# Mutations in an antibody Fv against a GFA family protein

The target is a GFA family protein from Pseudomonadota. Its modelled binding site combines several strands with a loop rich in acidic residues, and it also includes hydrophobic and basic side chains.

Target sequence: MTLEGGCQCGAVRYRISGRPFHLTLCHCEICRRVSGAPAVAWFSVAVAAFSILQGSPQRYRSSETATRSFCANCGTQLTFKADDLDEIDVTTCSLDSPDPMPPEDQTFVRSRLGWFQGLDRLPEHDGARTTALVTTASAALSLRDGADSAPSSI

The binder is an antibody Fv, made of a heavy and a light variable domain.

Starting design: VH: QVQLVQSGAEVKKPGSSVKVSCKASGYTYDRQGISWVRQAPGQGLEYLGYILFNYDYTNYNDKFKGRVTITADKSTSTAYMELSSLRSEDTAVYYCARNIILLSGQLVFVWGQGTMVTVSS VL: DVVMTQSPLSLPVTLGQPASISCRSSQSLLDSIGDTQLYWFQQRPGQSPRRLIYKASTRDSGVPDRFSGSGSGTDFTLKISRVEAEDVGVYYCMQKVQANRTFGQGTKLEIK

Predicted complex (target, then binder):
Amino acid sequence: MTLEGGCQCGAVRYRISGRPFHLTLCHCEICRRVSGAPAVAWFSVAVAAFSILQGSPQRYRSSETATRSFCANCGTQLTFKADDLDEIDVTTCSLDSPDPMPPEDQTFVRSRLGWFQGLDRLPEHDGARTTALVTTASAALSLRDGADSAPSSI
Amino acid sequence: QVQLVQSGAEVKKPGSSVKVSCKASGYTYDRQGISWVRQAPGQGLEYLGYILFNYDYTNYNDKFKGRVTITADKSTSTAYMELSSLRSEDTAVYYCARNIILLSGQLVFVWGQGTMVTVSS
Amino acid sequence: DVVMTQSPLSLPVTLGQPASISCRSSQSLLDSIGDTQLYWFQQRPGQSPRRLIYKASTRDSGVPDRFSGSGSGTDFTLKISRVEAEDVGVYYCMQKVQANRTFGQGTKLEIK
Repeated sequence: MTLEGGCQCGAVRYRISGRPFHLTLCHCEICRRVSGAPAVAWFSVAVAAFSILQGSPQRYRSSETATRSFCANCGTQLTFKADDLDEIDVTTCSLDSPDPMPPEDQTFVRSRLGWFQGLDRLPEHDGARTTALVTTASAALSLRDGADSAPSSI
Repeated sequence: QVQLVQSGAEVKKPGSSVKVSCKASGYTYDRQGISWVRQAPGQGLEYLGYILFNYDYTNYNDKFKGRVTITADKSTSTAYMELSSLRSEDTAVYYCARNIILLSGQLVFVWGQGTMVTVSS
Repeated sequence: DVVMTQSPLSLPVTLGQPASISCRSSQSLLDSIGDTQLYWFQQRPGQSPRRLIYKASTRDSGVPDRFSGSGSGTDFTLKISRVEAEDVGVYYCMQKVQANRTFGQGTKLEIK
């Protein structure tokens, strides 16, 4: 079984050549702070099953016993490795195809943000947020959702 | 105090098999592997393989592939190493080694006391 | 397989003096995630091995600070700043850059 992934900018690429396990959604405070996300999805593999194909991730000693890695160019969080263990954790969303790898449990829920459980009740937008236009002649142009293809005039 | 306790010494004939047990106390198996290493009399250390309990992931030294089987029983906190088709050069002390989580939460790396396996006709 | 070569194989040392053990690997022990996968073990007479150093230079919990590890790439050293009687035994280096771990031949440290 072989999986590949890497950072957003493509500078760091990795390969997974073993069976993933411990698929989890982690709510710990360090995961939230280093990612800027309310939780992070991880999977584990044996260290021997993880290899860097391209680039060199930058390292952050996040505790006395553990190191995280990330892409220095684009910031993508990639791995977590505790000293002494024969396994390494990899961010699920750095896989080329993350959707087949859903969490099987949640960890550190004692640190879960209180509002995390209500997310499905929030209003949803299919794309970027749009606003209603109140115009006569220029209804299509004044406010546009998230496309980067149009030049900004204001 | 955390210990890995191995089964007792064994005397085996060539061509037979041996199964050594390794039991630990006071930890979880969720993120822990166990390694097996042997030491022939007057010789150095030689790696046999390891297992990650929860997912039956194993890795074996190619020298022993086909003769070594490493298994674990999570319910009893016990790992096993079975070496088949024994030869006289398999006479050695067999060790297990692994990380242990103490009640304090501290992670330590420990070795079992060793199991002498003697292969003689 | 990565070949691990230790020197010296026998090391008589005067009590209280420093000792130094060399370990050389047939290939780099730097893994793809940036860790140097070199380990040192001590085996006292009649005992199981005990880990001293991991990742080339990090002392394990409970290991006295007179033990230190250094080196990178393919060349590594274990130093004992002042040898004590309890340090008698055999010292092994080990690589874990490959799944198939391999050990050096061992260095027997004796008080002369």

All structures and outcomes described here are computed predictions, and none is a measurement. Residues are numbered sequentially along each chain, not by an antibody numbering scheme.

In the starting design, light Lys55, Arg51, Lys96 and Arg101 and heavy Arg31 form salt bridges along the target's acidic stretch from Asp83 to Asp89. Heavy Leu52 rests against target Phe21 and Ala46, while light Ile33 lies against target Phe50, Lys81 and Ile88. Each variant is made from the best design so far and compared with it.

## Heavy Tyr50Trp and light Ile33Pro

The variant combining heavy Tyr50Trp in CDR-H2 with light Ile33Pro in CDR-L1 is predicted to bind about as tightly as the starting design. Tryptophan packs against target Ala46 and Asp86, which the smaller tyrosine only grazes. Proline keeps the isoleucine's partners, adds target Val47 and makes a backbone hydrogen bond to target Arg59.

Elsewhere, light Asp35 gains a salt bridge to target Lys81, but heavy Leu52 loses target Ala46 and light Tyr54 loses target Asp83. The gains and losses may offset each other. Neither mutation is kept.

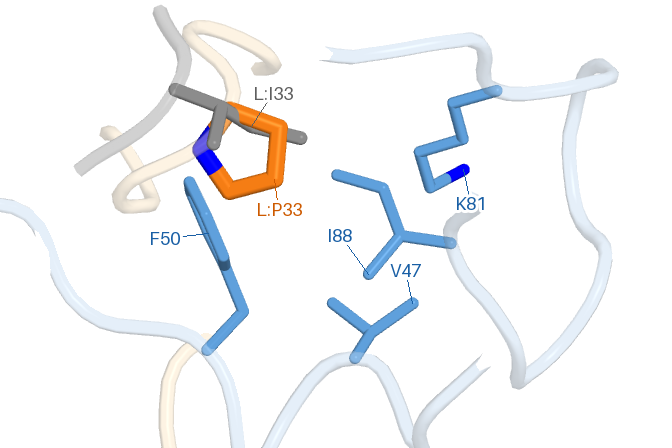
Light Ile33Pro is shown with the old side chain in gray, the new one in orange, and target Val47, Phe50, Lys81 and Ile88 in blue. Dashes in these pictures mark polar contacts in a single prediction; only those that persist from model to model count as bonds in the text.

## Light Ile33Leu and light Ala99Glu

With light Ile33Leu in CDR-L1 and light Ala99Glu in CDR-L3, the variant comes out far ahead in the prediction. Leucine stays on the hydrophobic target residues Phe50 and Ile88, gives up Lys81 in this model and gains a backbone hydrogen bond to target Arg59. The longer glutamate settles against target Ala48, which alanine hardly reaches.

Contacts also grow around the acidic loop: heavy Leu52 meets target Asp86, heavy Leu107 meets target Asp83, and light Lys96 hydrogen-bonds to the backbone of target Asp84. This suggests a better fit across the site, although neither mutation can be credited alone. Both are carried forward.

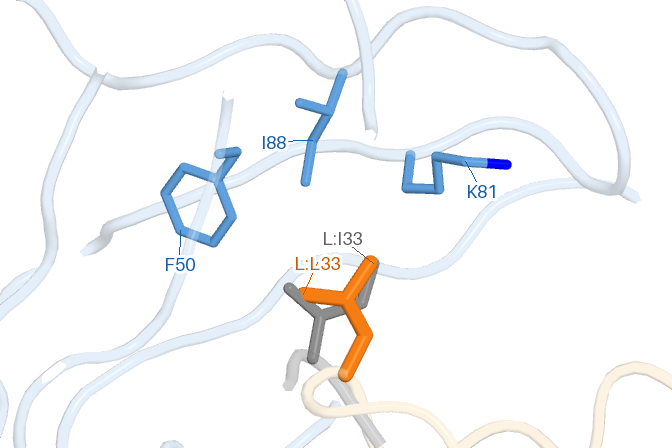
Light Ile33Leu is shown with target Phe50, Lys81 and Ile88.

## Light Tyr39Pro

Light Tyr39Pro, in CDR-L1, leaves predicted binding essentially unchanged. In the best design so far, the tyrosine lies against target Asp84 and hydrogen-bonds to it. Proline has no hydroxyl and makes no lasting contact with the target. Light Arg51 gains packing against the same aspartate, which may compensate. Tyrosine stays.

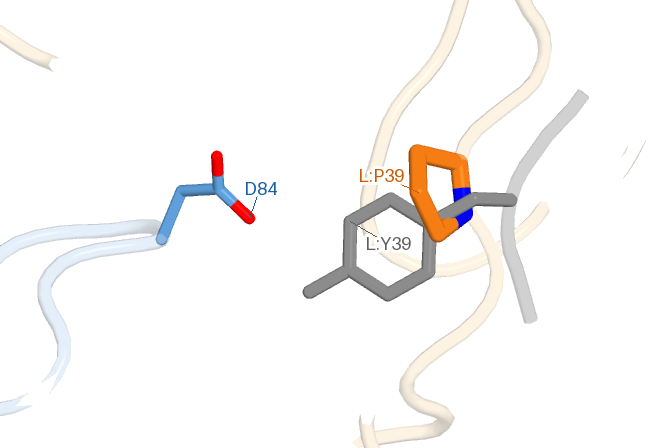
Light Tyr39Pro is shown beside target Asp84.

## Light Lys96Arg

The variant with light Lys96Arg, in CDR-L3, comes out level in the prediction. Like lysine, arginine forms salt bridges with target Asp84 and Asp86 and hydrogen-bonds to the Asp84 backbone. It adds packing against Asp84 and a hydrogen bond to the backbone of target Leu85. However, its charge sits close to that of target Lys81, and heavy Asn99 loses a hydrogen bond to Asp84. Preserving the charge pairing appears to matter more than these rearrangements. Lysine is retained.

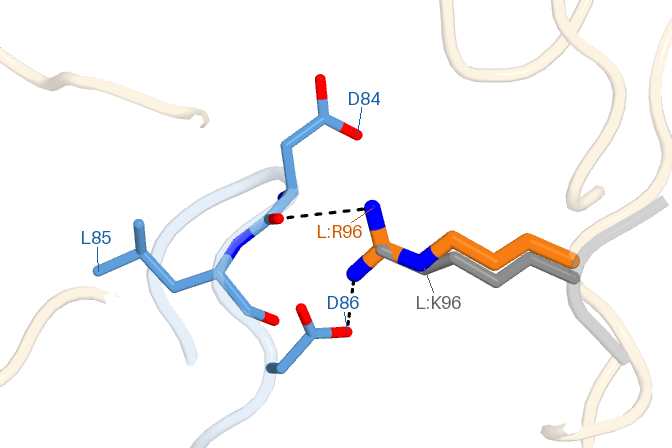
Light Lys96Arg is shown with target Asp84, Leu85 and Asp86.

## Heavy Gly33Thr

Heavy Gly33Thr, in CDR-H1, gives a variant that is predicted to bind more tightly. Glycine has no side chain and no consistent target contact, whereas threonine packs against target Asp86 and hydrogen-bonds to it. Nearby, heavy Arg31 gains contact with target Leu85. A small side chain bearing a hydroxyl probably suits this position because it fills space while offering a donor to the carboxylate. The mutation joins the best design so far.

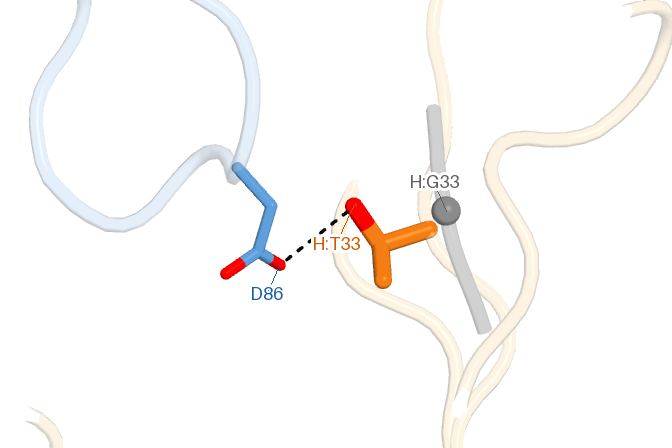
Heavy Gly33Thr is shown beside target Asp86.

## Heavy Phe109Ile

The prediction hardly moves with heavy Phe109Ile in CDR-H3. Phenylalanine only brushes target Asp84, and isoleucine has no persistent contact, although heavy Leu107 picks up target Ala82. The aromatic ring seems to contribute little to the interface, so there is little to lose by replacing it. The mutation is not adopted.

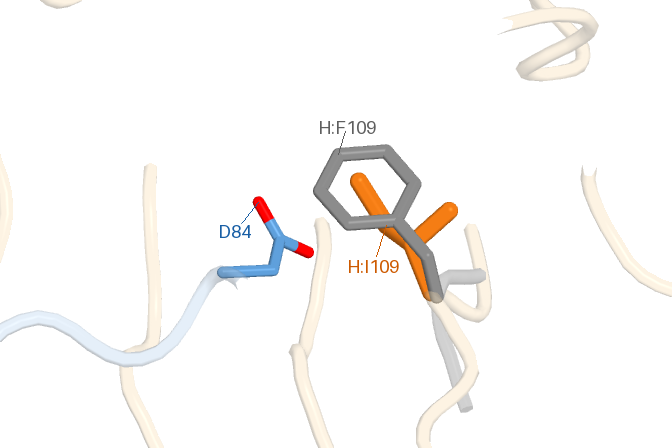
Heavy Phe109Ile is shown with target Asp84.

## Light Lys96Arg in the presence of heavy Thr33

Light Lys96Arg, now made in the design carrying heavy Thr33, again comes out about even in the prediction. Arginine keeps the salt bridge to target Asp86 and the hydrogen bond to the backbone of target Asp84, but here it packs against Asp84 without forming a salt bridge. Either long, positive side chain appears to serve, even when the detailed pairing differs. Lysine remains in place.

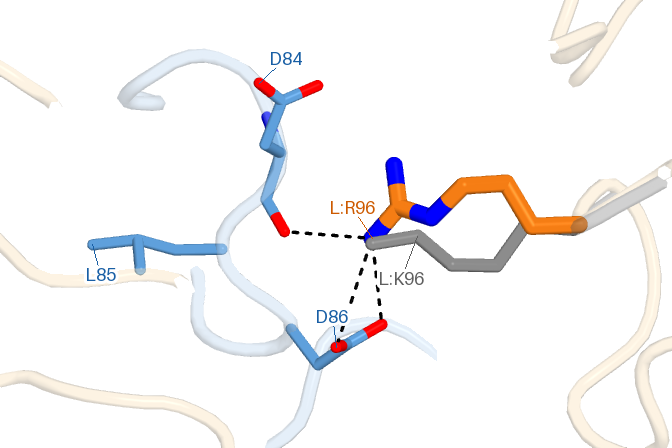
Light Lys96Arg is shown alongside target Asp84, Leu85 and Asp86.

## Heavy Ile100Gly

The variant with heavy Ile100Gly, in CDR-H3, comes out ahead in the prediction. Direct contacts do little to explain this, since isoleucine has no stable partner on the target and glycine only skims target Leu85.

The clearer change is at the neighbouring heavy Asn99, which loses a hydrogen bond to target Asp84 and gains one to target Asp86. Glycine permits backbone conformations that a branched residue disfavors, so it may let the loop position the asparagine better. The mutation is carried forward.

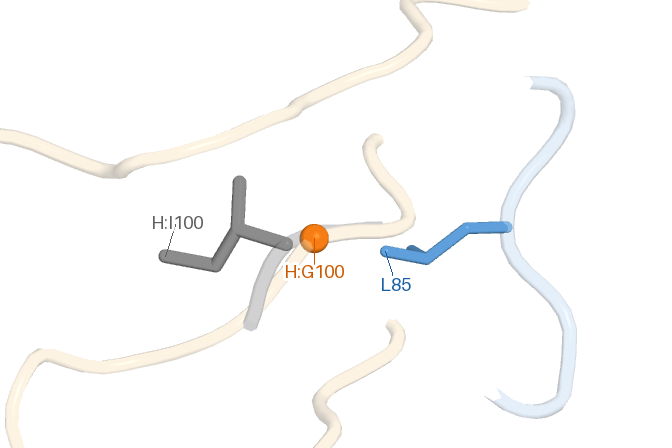
Heavy Ile100Gly is shown with target Leu85.

## Heavy Leu52Lys

With heavy Leu52Lys in CDR-H2, the design is predicted to bind far more weakly. Leucine fits against target Ala46, Asp86 and Glu87. Lysine exchanges this packing for a salt bridge to Glu87, while heavy Asp56 gains a backbone hydrogen bond to target Arg19.

A likely explanation is that the new polar contacts cannot repay the lost packing and the cost of drawing a charged group out of water. Acidic neighbours do not always call for a basic side chain. Leucine stays.

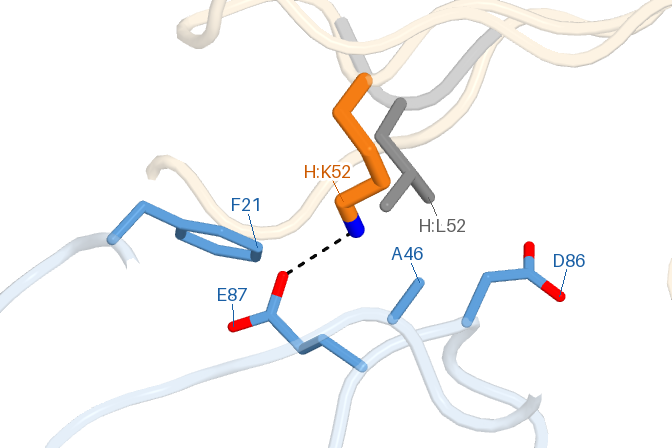
Heavy Leu52Lys is shown with target Phe21, Ala46, Asp86 and Glu87.

## Light Lys96Val

Light Lys96Val puts the variant far behind in the prediction. Short, nonpolar valine makes no sustained target contact, so lysine's salt bridges to target Asp84 and Asp86 disappear, along with its hydrogen bond to the Asp84 backbone. Packing is also lost between heavy Leu107 and target Leu85, and between light Tyr39 and target Asp84. Set beside the arginine variants, this points to a need for reach and positive charge. The mutation is discarded.

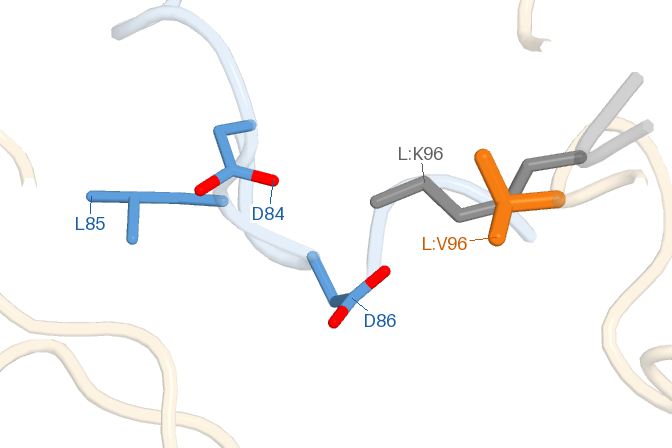
Light Lys96Val is shown with target Asp84, Leu85 and Asp86.

## Light Lys96His

The light Lys96His variant is predicted to bind more weakly than the best design so far. Histidine hydrogen-bonds to target Asp86 but reproduces neither lysine's salt bridges nor its bond to the backbone of target Asp84. Heavy Tyr50 gains packing against Asp86, while heavy Asn99 loses its hydrogen bond there. Being shorter and mostly uncharged at neutral pH, histidine is probably only a partial substitute. Lysine is kept.

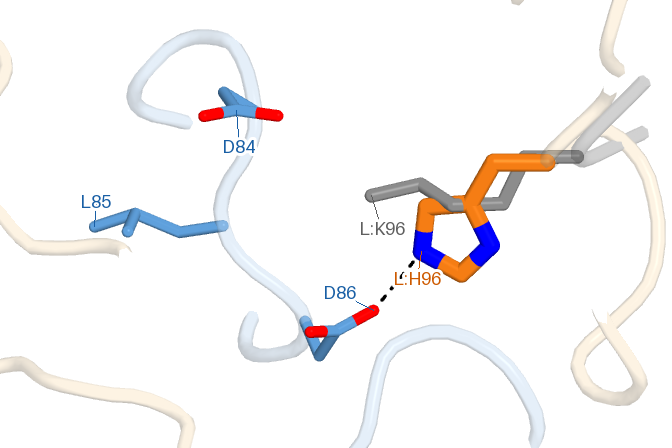
Light Lys96His is shown with target Asp84, Leu85 and Asp86.

## Light Ser32Phe

Light Ser32Phe, in CDR-L1, makes no appreciable difference to predicted binding. Serine scarcely reaches target Ile52, whereas phenylalanine spreads across target Phe50, Ile52, Pro57 and Ile88. At the same time, light Leu33 loses Phe50 and Ile88, and light Tyr39 no longer packs against target Asp84. The ring seems largely to take over a patch that its neighbour already covers. Serine is retained.

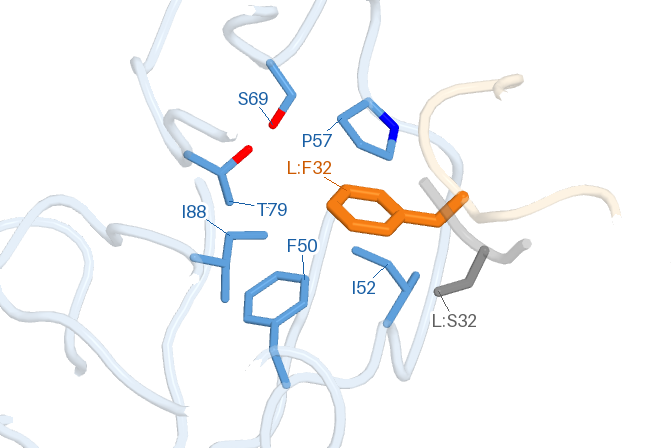
Light Ser32Phe is shown with target Phe50, Ile52, Pro57, Ser69, Thr79 and Ile88.

## Heavy Gln32Asn

Heavy Gln32Asn, in CDR-H1, comes out on a par with the best design so far in the prediction. The mutation shortens the side chain while keeping its amide, and both residues make only glancing contact with target Glu87. Such a conservative change at a marginal contact would be expected to do little. Glutamine stays.

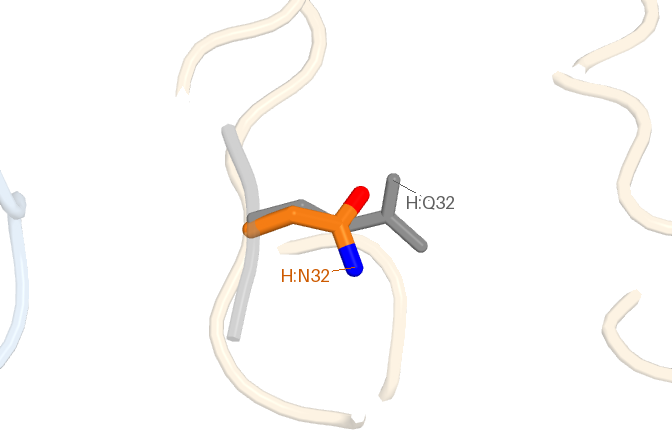
Heavy Gln32Asn is shown with no target residue close enough to be drawn.

## Light Lys96Tyr

With light Lys96Tyr, the variant is predicted to bind much more weakly. Tyrosine offers a hydrogen bond to target Asp86 in place of lysine's salt bridges and its bond to the target Asp84 backbone. Heavy Asn99 loses its hydrogen bond to Asp86, and heavy Leu107 loses contact with target Leu85.

As with histidine, a hydrogen bond apparently cannot replace the positive charge. The loss of Leu107 packing, shared with the valine variant, may help explain why both fall further behind than histidine. The mutation is not kept.

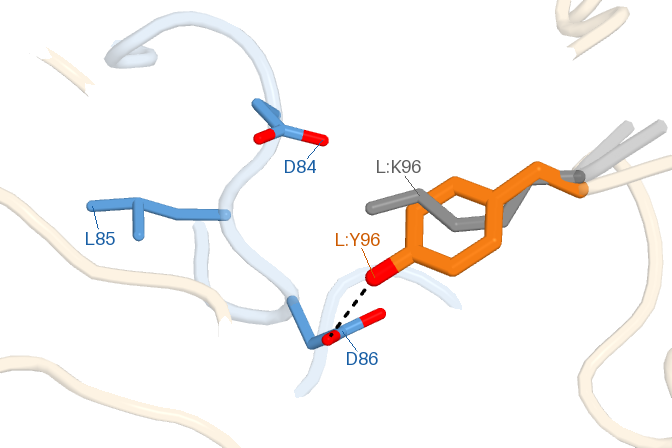
Light Lys96Tyr is shown with target Asp84, Leu85 and Asp86.

## The final design

The best design overall carries light Ile33Leu, light Ala99Glu, heavy Gly33Thr and heavy Ile100Gly. It is predicted to bind far more tightly than the starting design, and its interface is modelled with confidence.

Final design: VH: QVQLVQSGAEVKKPGSSVKVSCKASGYTYDRQTISWVRQAPGQGLEYLGYILFNYDYTNYNDKFKGRVTITADKSTSTAYMELSSLRSEDTAVYYCARNGILLSGQLVFVWGQGTMVTVSS VL: DVVMTQSPLSLPVTLGQPASISCRSSQSLLDSLGDTQLYWFQQRPGQSPRRLIYKASTRDSGVPDRFSGSGSGTDFTLKISRVEAEDVGVYYCMQKVQENRTFGQGTKLEIK

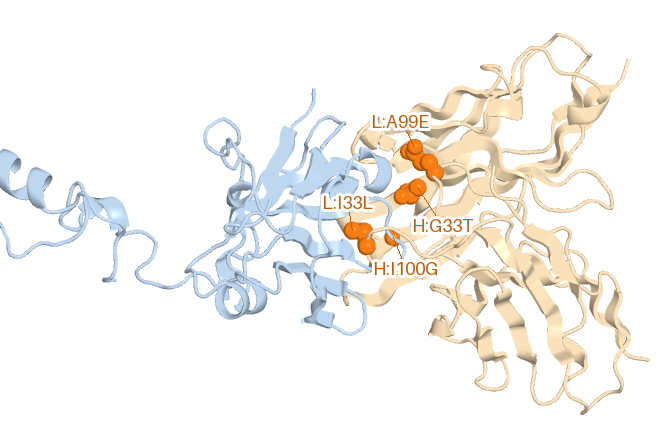
The whole final complex is shown with the target in pale blue, the binder in pale orange and the side chains that differ from the start as orange spheres.

## What this target wants from a binder

The predictions favor a binder that surrounds target Asp84 and Asp86 with positive charges and hydrogen-bond donors. Light position 96 does best with a long, basic side chain, either lysine or arginine, and light Arg51 and Arg101 pair with the same loop. Threonine at heavy 33 adds a donor for Asp86, while glycine at heavy 100 appears to help indirectly through heavy Asn99.

Around this polar centre, the predictions favor close packing. Heavy 52 suits a hydrophobic leucine against target Ala46, Asp86 and Glu87. Light Leu33, on target Phe50 and Ile88, and light Glu99, on target Ala48, are favored as a pair.

The substitutions to avoid are valine, tyrosine and, less severely, histidine at light 96, together with lysine at heavy 52. Extra bulk that merely takes over a neighbour's contacts, as phenylalanine does at light 32, brings no predicted gain.